Side-chain requirements of a minibinder against an Ectromelia virus BTB domain

A largely helical surface that mixes aromatic and aliphatic side chains with amides and charges poses a double problem: a binder must cover the nonpolar groups without leaving nearby polar groups buried and unpaired. The BTB domain of Kelch repeat and BTB domain-containing protein 2, from Ectromelia virus, presents such a site to the 93-residue minibinder examined here.

Target sequence: CDVIITIGDGEEIKAHKTILAAGSKYFRTLFTTPMIIRDLVTRVNLQMFDKDAVKNIVQYLYNRHISSMN

Starting design: PSLSERRKGPKYRQGVEDAVRPGKLLVPGAAKISSLEGKRQFARFVAQNMLDNAGIDDDDLFDLLYDIFMVYAVAPPGEHERKSEEVLARHLN

Predicted starting complex, target first:
Amino acid sequence: CDVIITIGDGEEIKAHKTILAAGSKYFRTLFTTPMIIRDLVTRVNLQMFDKDAVKNIVQYLYNRHISSMN
Amino acid sequence: PSLSERRKGPKYRQGVEDAVRPGKLLVPGAAKISSLEGKRQFARFVAQNMLDNAGIDDDDLFDLLYDIFMVYAVAPPGEHERKSEEVLARHLN
Repeated sequence: CDVIITIGDGEEIKAHKTILAAGSKYFRTLFTTPMIIRDLVTRVNLQMFDKDAVKNIVQYLYNRHISSMN
Repeated sequence: PSLSERRKGPKYRQGVEDAVRPGKLLVPGAAKISSLEGKRQFARFVAQNMLDNAGIDDDDLFDLLYDIFMVYAVAPPGEHERKSEEVLARHLN
């Protein structure tokens, strides 16, 4: 995993940039902004959003990615 | 027919119905989000994401998709199809 998303209550979600960016213009734009991406693992703070909403968004993007591979 | 009606002809309606019929399968767990604002955040993201992937910039279509997804997020399961058809009818009229 190359991205860590912090959500409500400080919980962290580990994810893959390629999967999030392939399915989402929001994440694609976020990960192609040049000034932040020098570390091996990117950290993103999404605590301003509902914790369960972020979890379901990430799951939604993974489900779409797996379906598109078939 | 109005401009809105021209955009919402049979092909447009069929396209929306095709997108939202499997949408209950593409919006898994939205009903499990406990907060109303969380449900709104999820529905907004998915609706915009579908339009982005299709290359469509259409606020009326966004509102339609958002309203449909909110039906699936908040309405009782036995009412999803009926309420979705009501939303579609409002947008087509």

All structures and changes in binding are computed predictions, with no measurement to confirm them. Each variant is made from, and compared with, the working design, meaning the best design up to that point. Mutations are always in the binder.

1. A30P/D52P replaces binder Ala30 in helix 2, which grazes target Asn56, and binder Asp52 in helix 3, which lies against target Lys25. The variant ranks far worse and has no reliable placement on the target. Proline lacks the backbone hydrogen that a helix uses for hydrogen bonding, so either mutation may distort the binding face.

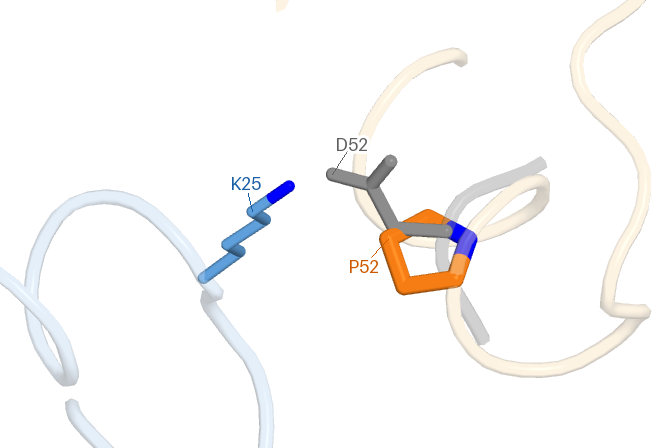
D52P is shown with target Lys25, with the old side chain in gray, the new one in orange and the target in blue. In every panel, a dashed line is a polar contact in that particular model; a bond that most other predictions lack is treated as absent in the text.

2. Q41I/F42M alters two neighbors in helix 3. Binder Gln41 contacts target Phe49 and hydrogen-bonds to the backbone of target Asp50, while binder Phe42 rests on target Asn56 and Ile57. Predicted binding is much weaker, and the bound arrangement is uncertain. Isoleucine cannot make that hydrogen bond and methionine lacks a rigid ring, so either loss could be responsible.

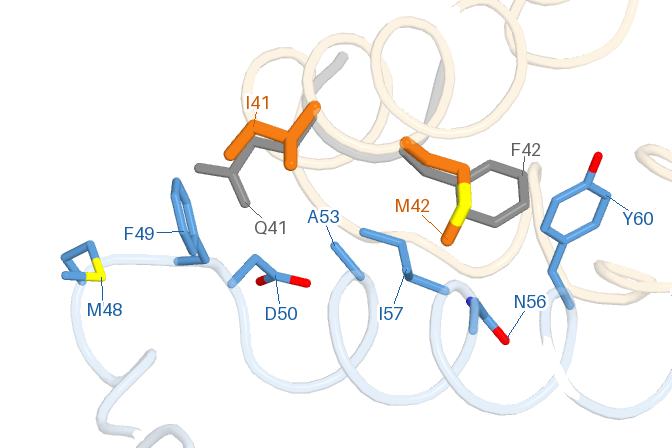
Q41I/F42M is shown with target Met48, Phe49, Asp50, Ala53, Asn56, Ile57 and Tyr60.

3. P28L/F42H changes binder Pro28, in marginal contact with target Asn56 and Asn63, along with the Phe42 ring that covers target Asn56 and Ile57. The pair is expected to hurt greatly, and no dependable complex emerges. Histidine keeps a ring but is smaller and more polar, probably a poor match for target Ile57, although P28L may contribute.

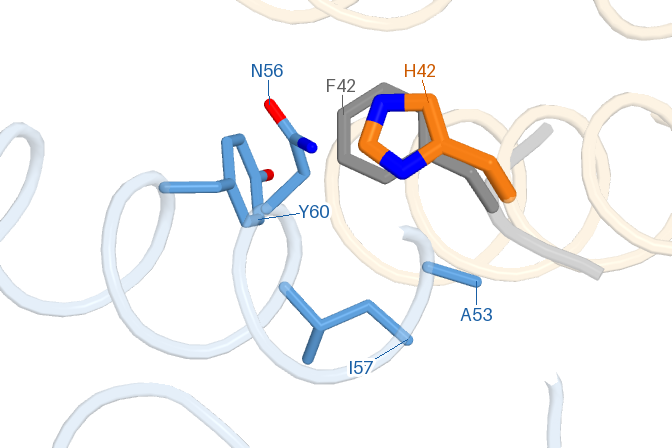
F42H is overlaid on the earlier design's pose beside target Ala53, Asn56, Ile57 and Tyr60.

4. L26W/F42N enlarges binder Leu26, which brushes target Tyr60, and puts an amide where binder Phe42 meets target Asn56 and Ile57. This variant ranks far worse, with its position on the target unresolved. Loss of nonpolar surface at position 42 would fit all three replacements so far, but each comes with a second mutation, here a bulky tryptophan.

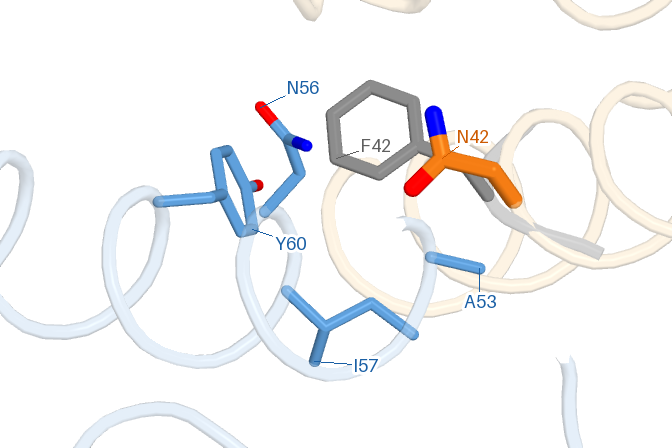
F42N appears on the earlier design's pose with target Ala53, Asn56, Ile57 and Tyr60.

5. F45M/D52N replaces binder Phe45, seated against target Ile57, Tyr60 and Leu61, and neutralizes binder Asp52 beside target Lys25. Predicted binding is far weaker, and new contacts cannot be assigned. A flexible methionine may cover the nonpolar patch less well, and the amide may forfeit an attraction to the lysine.

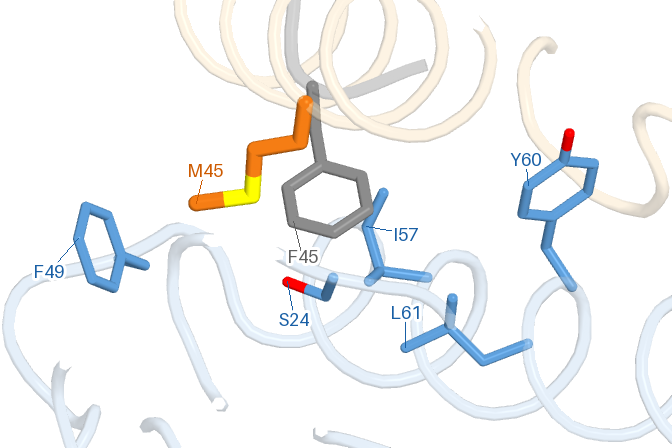
F45M is shown among target Ser24, Phe49, Ile57, Tyr60 and Leu61.

6. N49H changes only binder Asn49, which hydrogen-bonds to the backbone of target Gly23 and both touches and hydrogen-bonds to target Tyr60. The mutation is expected to hurt, and the modelled placement becomes unreliable. Histidine can also form hydrogen bonds, so the result suggests that the size and geometry of the asparagine amide matter as well as its polarity.

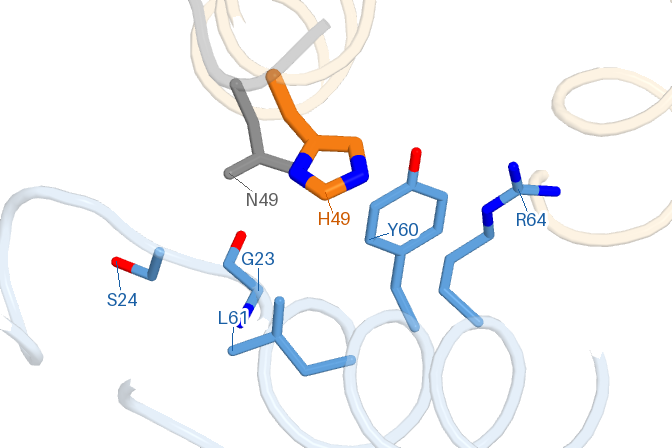
N49H is shown with target Gly23, Ser24, Tyr60, Leu61 and Arg64.

7. V46N/N49D alters binder Val46, which leans on target Tyr60, and binder Asn49, the hydrogen-bond partner of target Gly23 and Tyr60. The variant ranks much worse and yields no trustworthy interface. Aspartate has nearly the shape of asparagine but cannot donate a hydrogen bond to a backbone carbonyl. That difference, or added polarity at position 46, could account for the result.

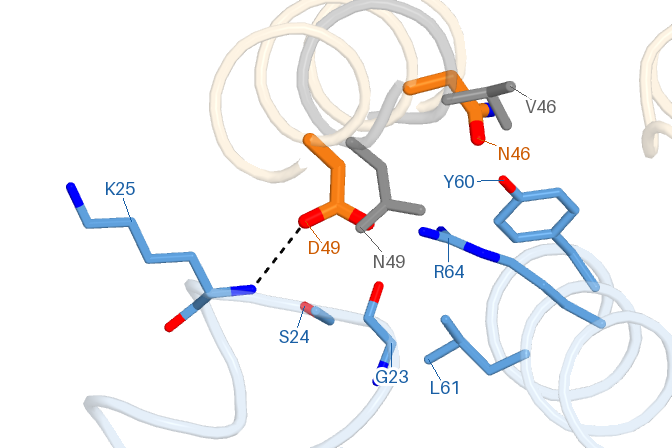
V46N/N49D is shown with target Gly23, Ser24, Lys25, Tyr60, Leu61 and Arg64.

8. I33H/N49V replaces binder Ile33, a loop residue lying across target Asp52, Ala53 and Asn56, and the Asn49 amide that bonds to target Gly23 and Tyr60. Much weaker binding is predicted, with no well-defined complex. Valine offers no side-chain hydrogen bonds, and histidine may fit the loop contact poorly, but the two effects cannot be separated.

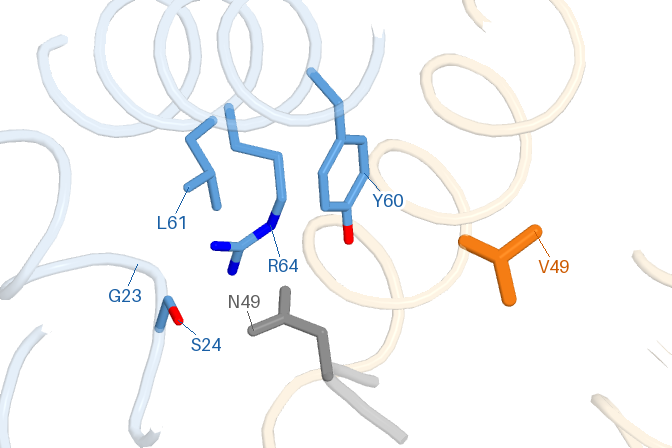
N49V is placed on the earlier design's pose near target Gly23, Ser24, Tyr60, Leu61 and Arg64.

9. G38V/F45K adds a side chain at binder Gly38, just within reach of target Asp50 and Ala53, and puts a charge where binder Phe45 meets target Ile57, Tyr60 and Leu61. The combination is expected to hurt severely, and its binding mode is unclear. Burying lysine against nonpolar residues is probably costly, and valine may crowd the approach of helix 3.

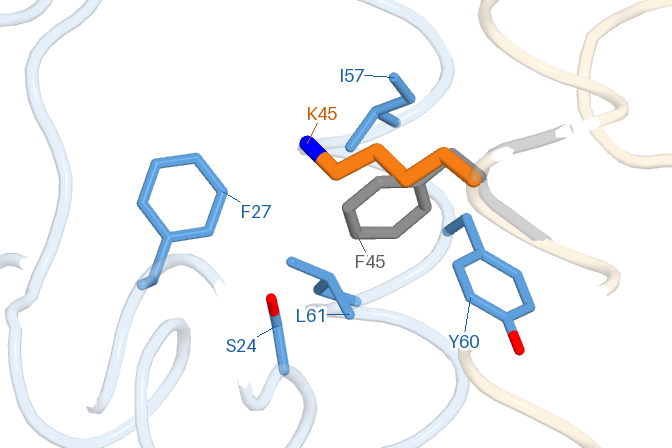
F45K is overlaid on the earlier design's pose with target Ser24, Phe27, Ile57, Tyr60 and Leu61.

10. P22E, still made from the starting design, replaces binder Pro22, a helix 2 residue with no persistent target contact. The variant ranks far better and becomes the working design. Glu22 makes no persistent contact in this model either, so direct contacts do not explain the gain. Glutamate may both regularize the helix and place a favorable charge in the vicinity of target Arg64.

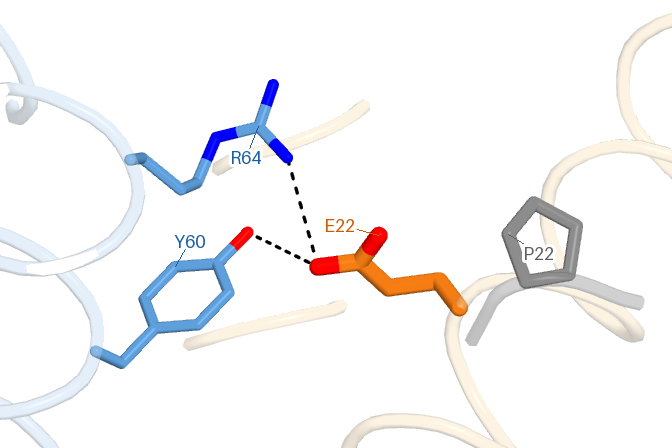
P22E is shown near target Tyr60 and Arg64, with the old binder laid onto the new pose.

11. E22I puts a branched, nonpolar side chain in place of binder Glu22, which has no steady partner on the target. Predicted binding is far weaker, and the binder cannot be placed reliably. Simply being free of proline therefore appears insufficient at this position. The charge of glutamate, or its greater preference for helices, may matter.

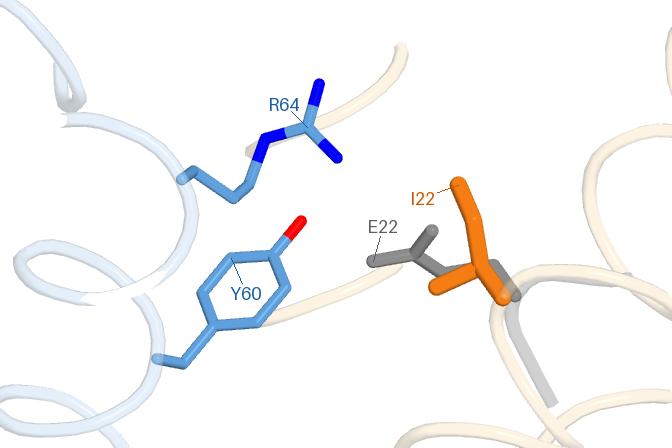
E22I appears on the earlier design's pose with target Tyr60 and Arg64.

12. E22Q/N49Y neutralizes binder Glu22, still without a lasting contact, and enlarges binder Asn49, whose contact in the working design is the hydrogen bond to the backbone of target Gly23. The variant ranks far worse, leaving the interface undefined. Tyrosine may be too large to sit so near the target backbone, and the lost charge may add to the cost.

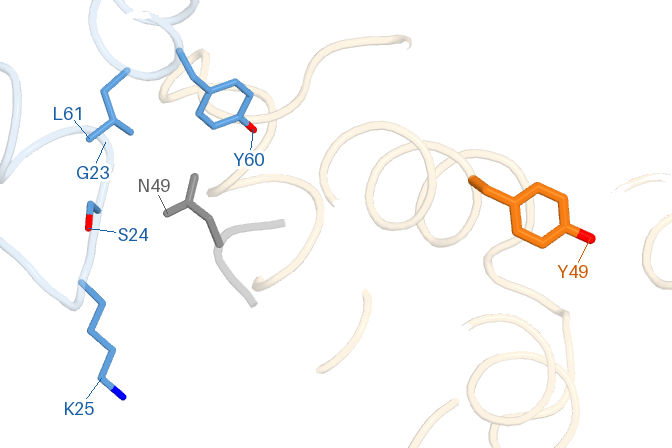
N49Y is placed on the earlier design's pose beside target Gly23, Ser24, Lys25, Tyr60 and Leu61.

13. G38Y/F42I changes binder Gly38, which skims target Asp50 and Ala53, and binder Phe42, now against target Asn56, Ile57 and Tyr60. These mutations are expected to hurt greatly, and no convincing bound structure results. Position 38 may have little room, as variant 9 also suggests, while isoleucine may not reproduce the reach of the phenyl ring.

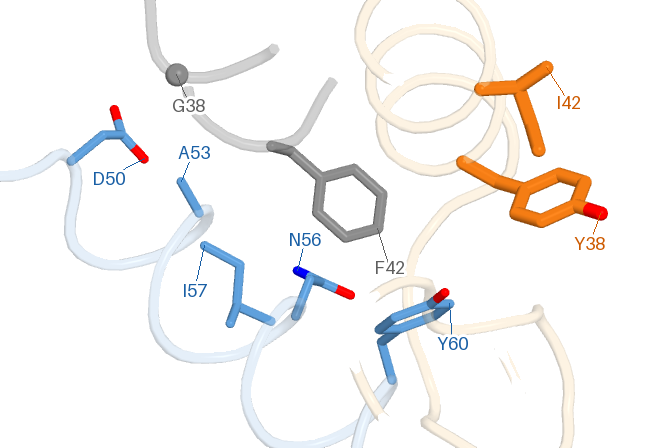
G38Y/F42I is overlaid on the earlier design's pose with target Asp50, Ala53, Asn56, Ile57 and Tyr60.

14. R7A/G29I shortens binder Arg7 in helix 1, which has no stable target contact, and adds a side chain at binder Gly29 in helix 2, which only grazes target Asn56. Predicted binding is stronger, and both mutations are carried forward. Binder Ile29 now rests on target Asn56. Elsewhere, binder Glu22 gains packing against target Tyr60, binder Lys32 against target Asn56, and binder Gln41 against target Asp50. Filling the space left by glycine, and perhaps stiffening the helix, is a plausible cause, although a contribution from R7A cannot be excluded.

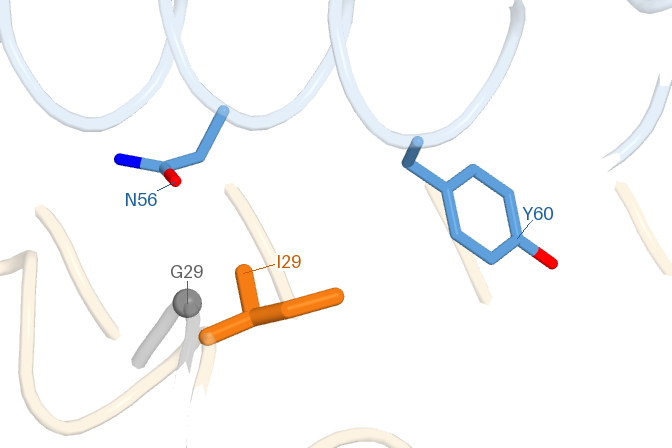
G29I is shown with target Asn56 and Tyr60.

15. I29Y/S35R replaces binder Ile29, in contact with target Asn56, and binder Ser35, a loop residue hydrogen-bonded to target Asp50. The variant ranks better and becomes the working design. Binder Tyr29 spreads across target Asn56, Gln59, Tyr60 and Asn63 and hydrogen-bonds to Asn63, whereas binder Arg35 only brushes target Asp50. Binder Phe45 also trades its contact with target Tyr60 for one with target Phe27. A broad ring with a polar tip seems suited to this amide-rich surface and may outweigh the lost serine bond, though neither mutation is tested alone.

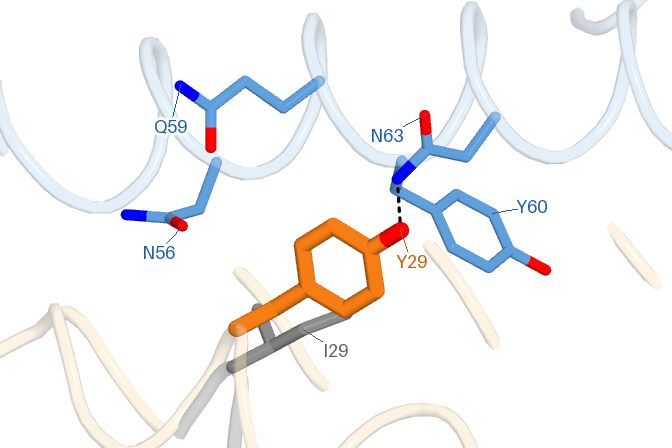
I29Y is shown with target Asn56, Gln59, Tyr60 and Asn63.

16. E22L/Q41V makes two polar positions aliphatic. In the working design, binder Glu22 now lies against target Tyr60, hydrogen-bonds to it and forms a salt bridge with target Arg64. Binder Gln41 touches target Phe49 and Asp50 and bonds to the Asp50 backbone. Far weaker binding is predicted, and the geometry of the complex is uncertain. Neither new side chain can supply these polar interactions, which probably explains the loss.

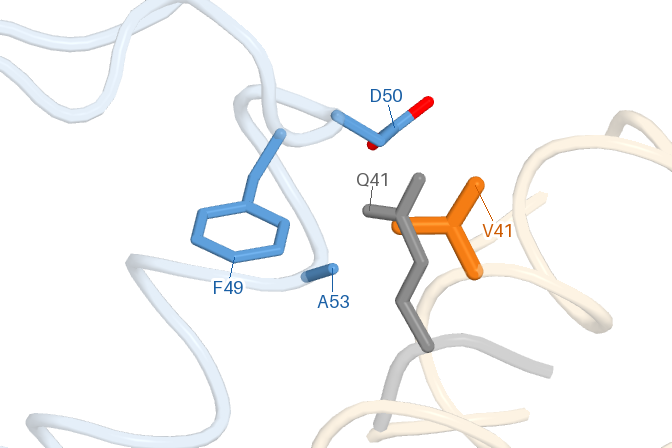
Q41V is shown with target Phe49, Asp50 and Ala53.

17. I33M/F45I changes binder Ile33, which covers target Asp52, Ala53 and Asn56, and binder Phe45, nestled among target Ser24, Phe27, Ile57 and Leu61. The variant ranks far worse. Binder Met33 keeps the same partners, but binder Ile45 reaches only target Ile57. Packing is also lost between binder Tyr29 and target Asn63, and between binder Gln41 and target Asp50. The pattern suggests that isoleucine underfills the space around position 45 despite being nonpolar, although I33M may share the cost.

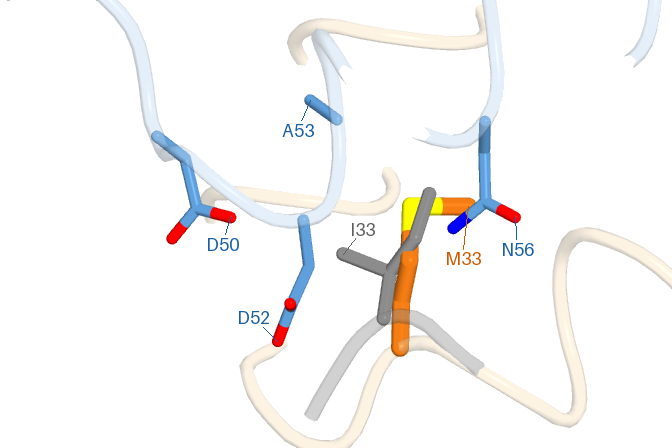
I33M is shown with target Asp50, Asp52, Ala53 and Asn56.

18. L26Y puts an aromatic ring at binder Leu26, which now sits against target Tyr60. The mutation is expected to hurt and is not kept. The new tyrosine makes only glancing contact with target Tyr60. Binder Leu25 gains contacts with target Tyr60 and Arg64, while binder Phe45 loses target Phe27. The larger side chain may shift the binder enough to loosen packing elsewhere.

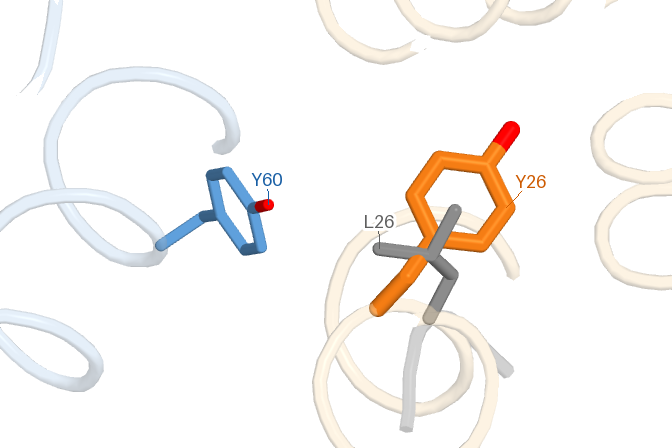
L26Y is shown with target Tyr60.

The best design overall is variant 15, which carries R7A/P22E/G29Y/S35R relative to the starting design. It ranks far better than the start, and its interface is predicted with confidence.

Final design: PSLSERAKGPKYRQGVEDAVREGKLLVPYAAKISRLEGKRQFARFVAQNMLDNAGIDDDDLFDLLYDIFMVYAVAPPGEHERKSEEVLARHLN

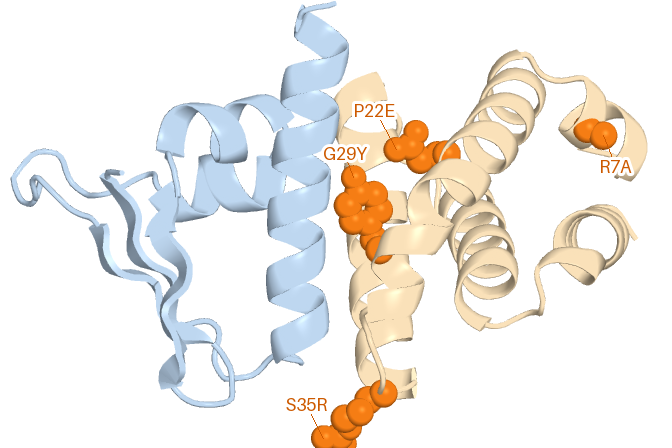
The final complex is shown with the target in pale blue, the binder in pale orange and the side chains that differ from the start as orange spheres.

Against this target, the predictions favor an aromatic center on binder helix 3, with Phe42 on target Asn56 and Ile57, and Phe45 among target Ser24, Phe27, Ile57 and Leu61. Amides flank it and bond to the target backbone, binder Gln41 to Asp50 and binder Asn49 to Gly23. Aliphatic side chains extend the contact, with binder Leu26 and Val46 on target Tyr60, and binder Ile33 over target Ala53 and its neighbors. Binder Lys32 and Asp52 meet target Asn56 and Lys25, respectively.

On helix 2, the predictions favor glutamate at position 22, where it can pair with target Tyr60 and Arg64, and tyrosine at position 29, reaching from target Asn56 to Asn63. Single mutations argue against proline or isoleucine at binder position 22, tyrosine at 26 and histidine at 49. Paired mutations, which assign cause less firmly, argue against new prolines in the contact helices, bulk at position 38, loss of the amides at 41 and 49, and smaller, more flexible or polar replacements for Phe42 and Phe45.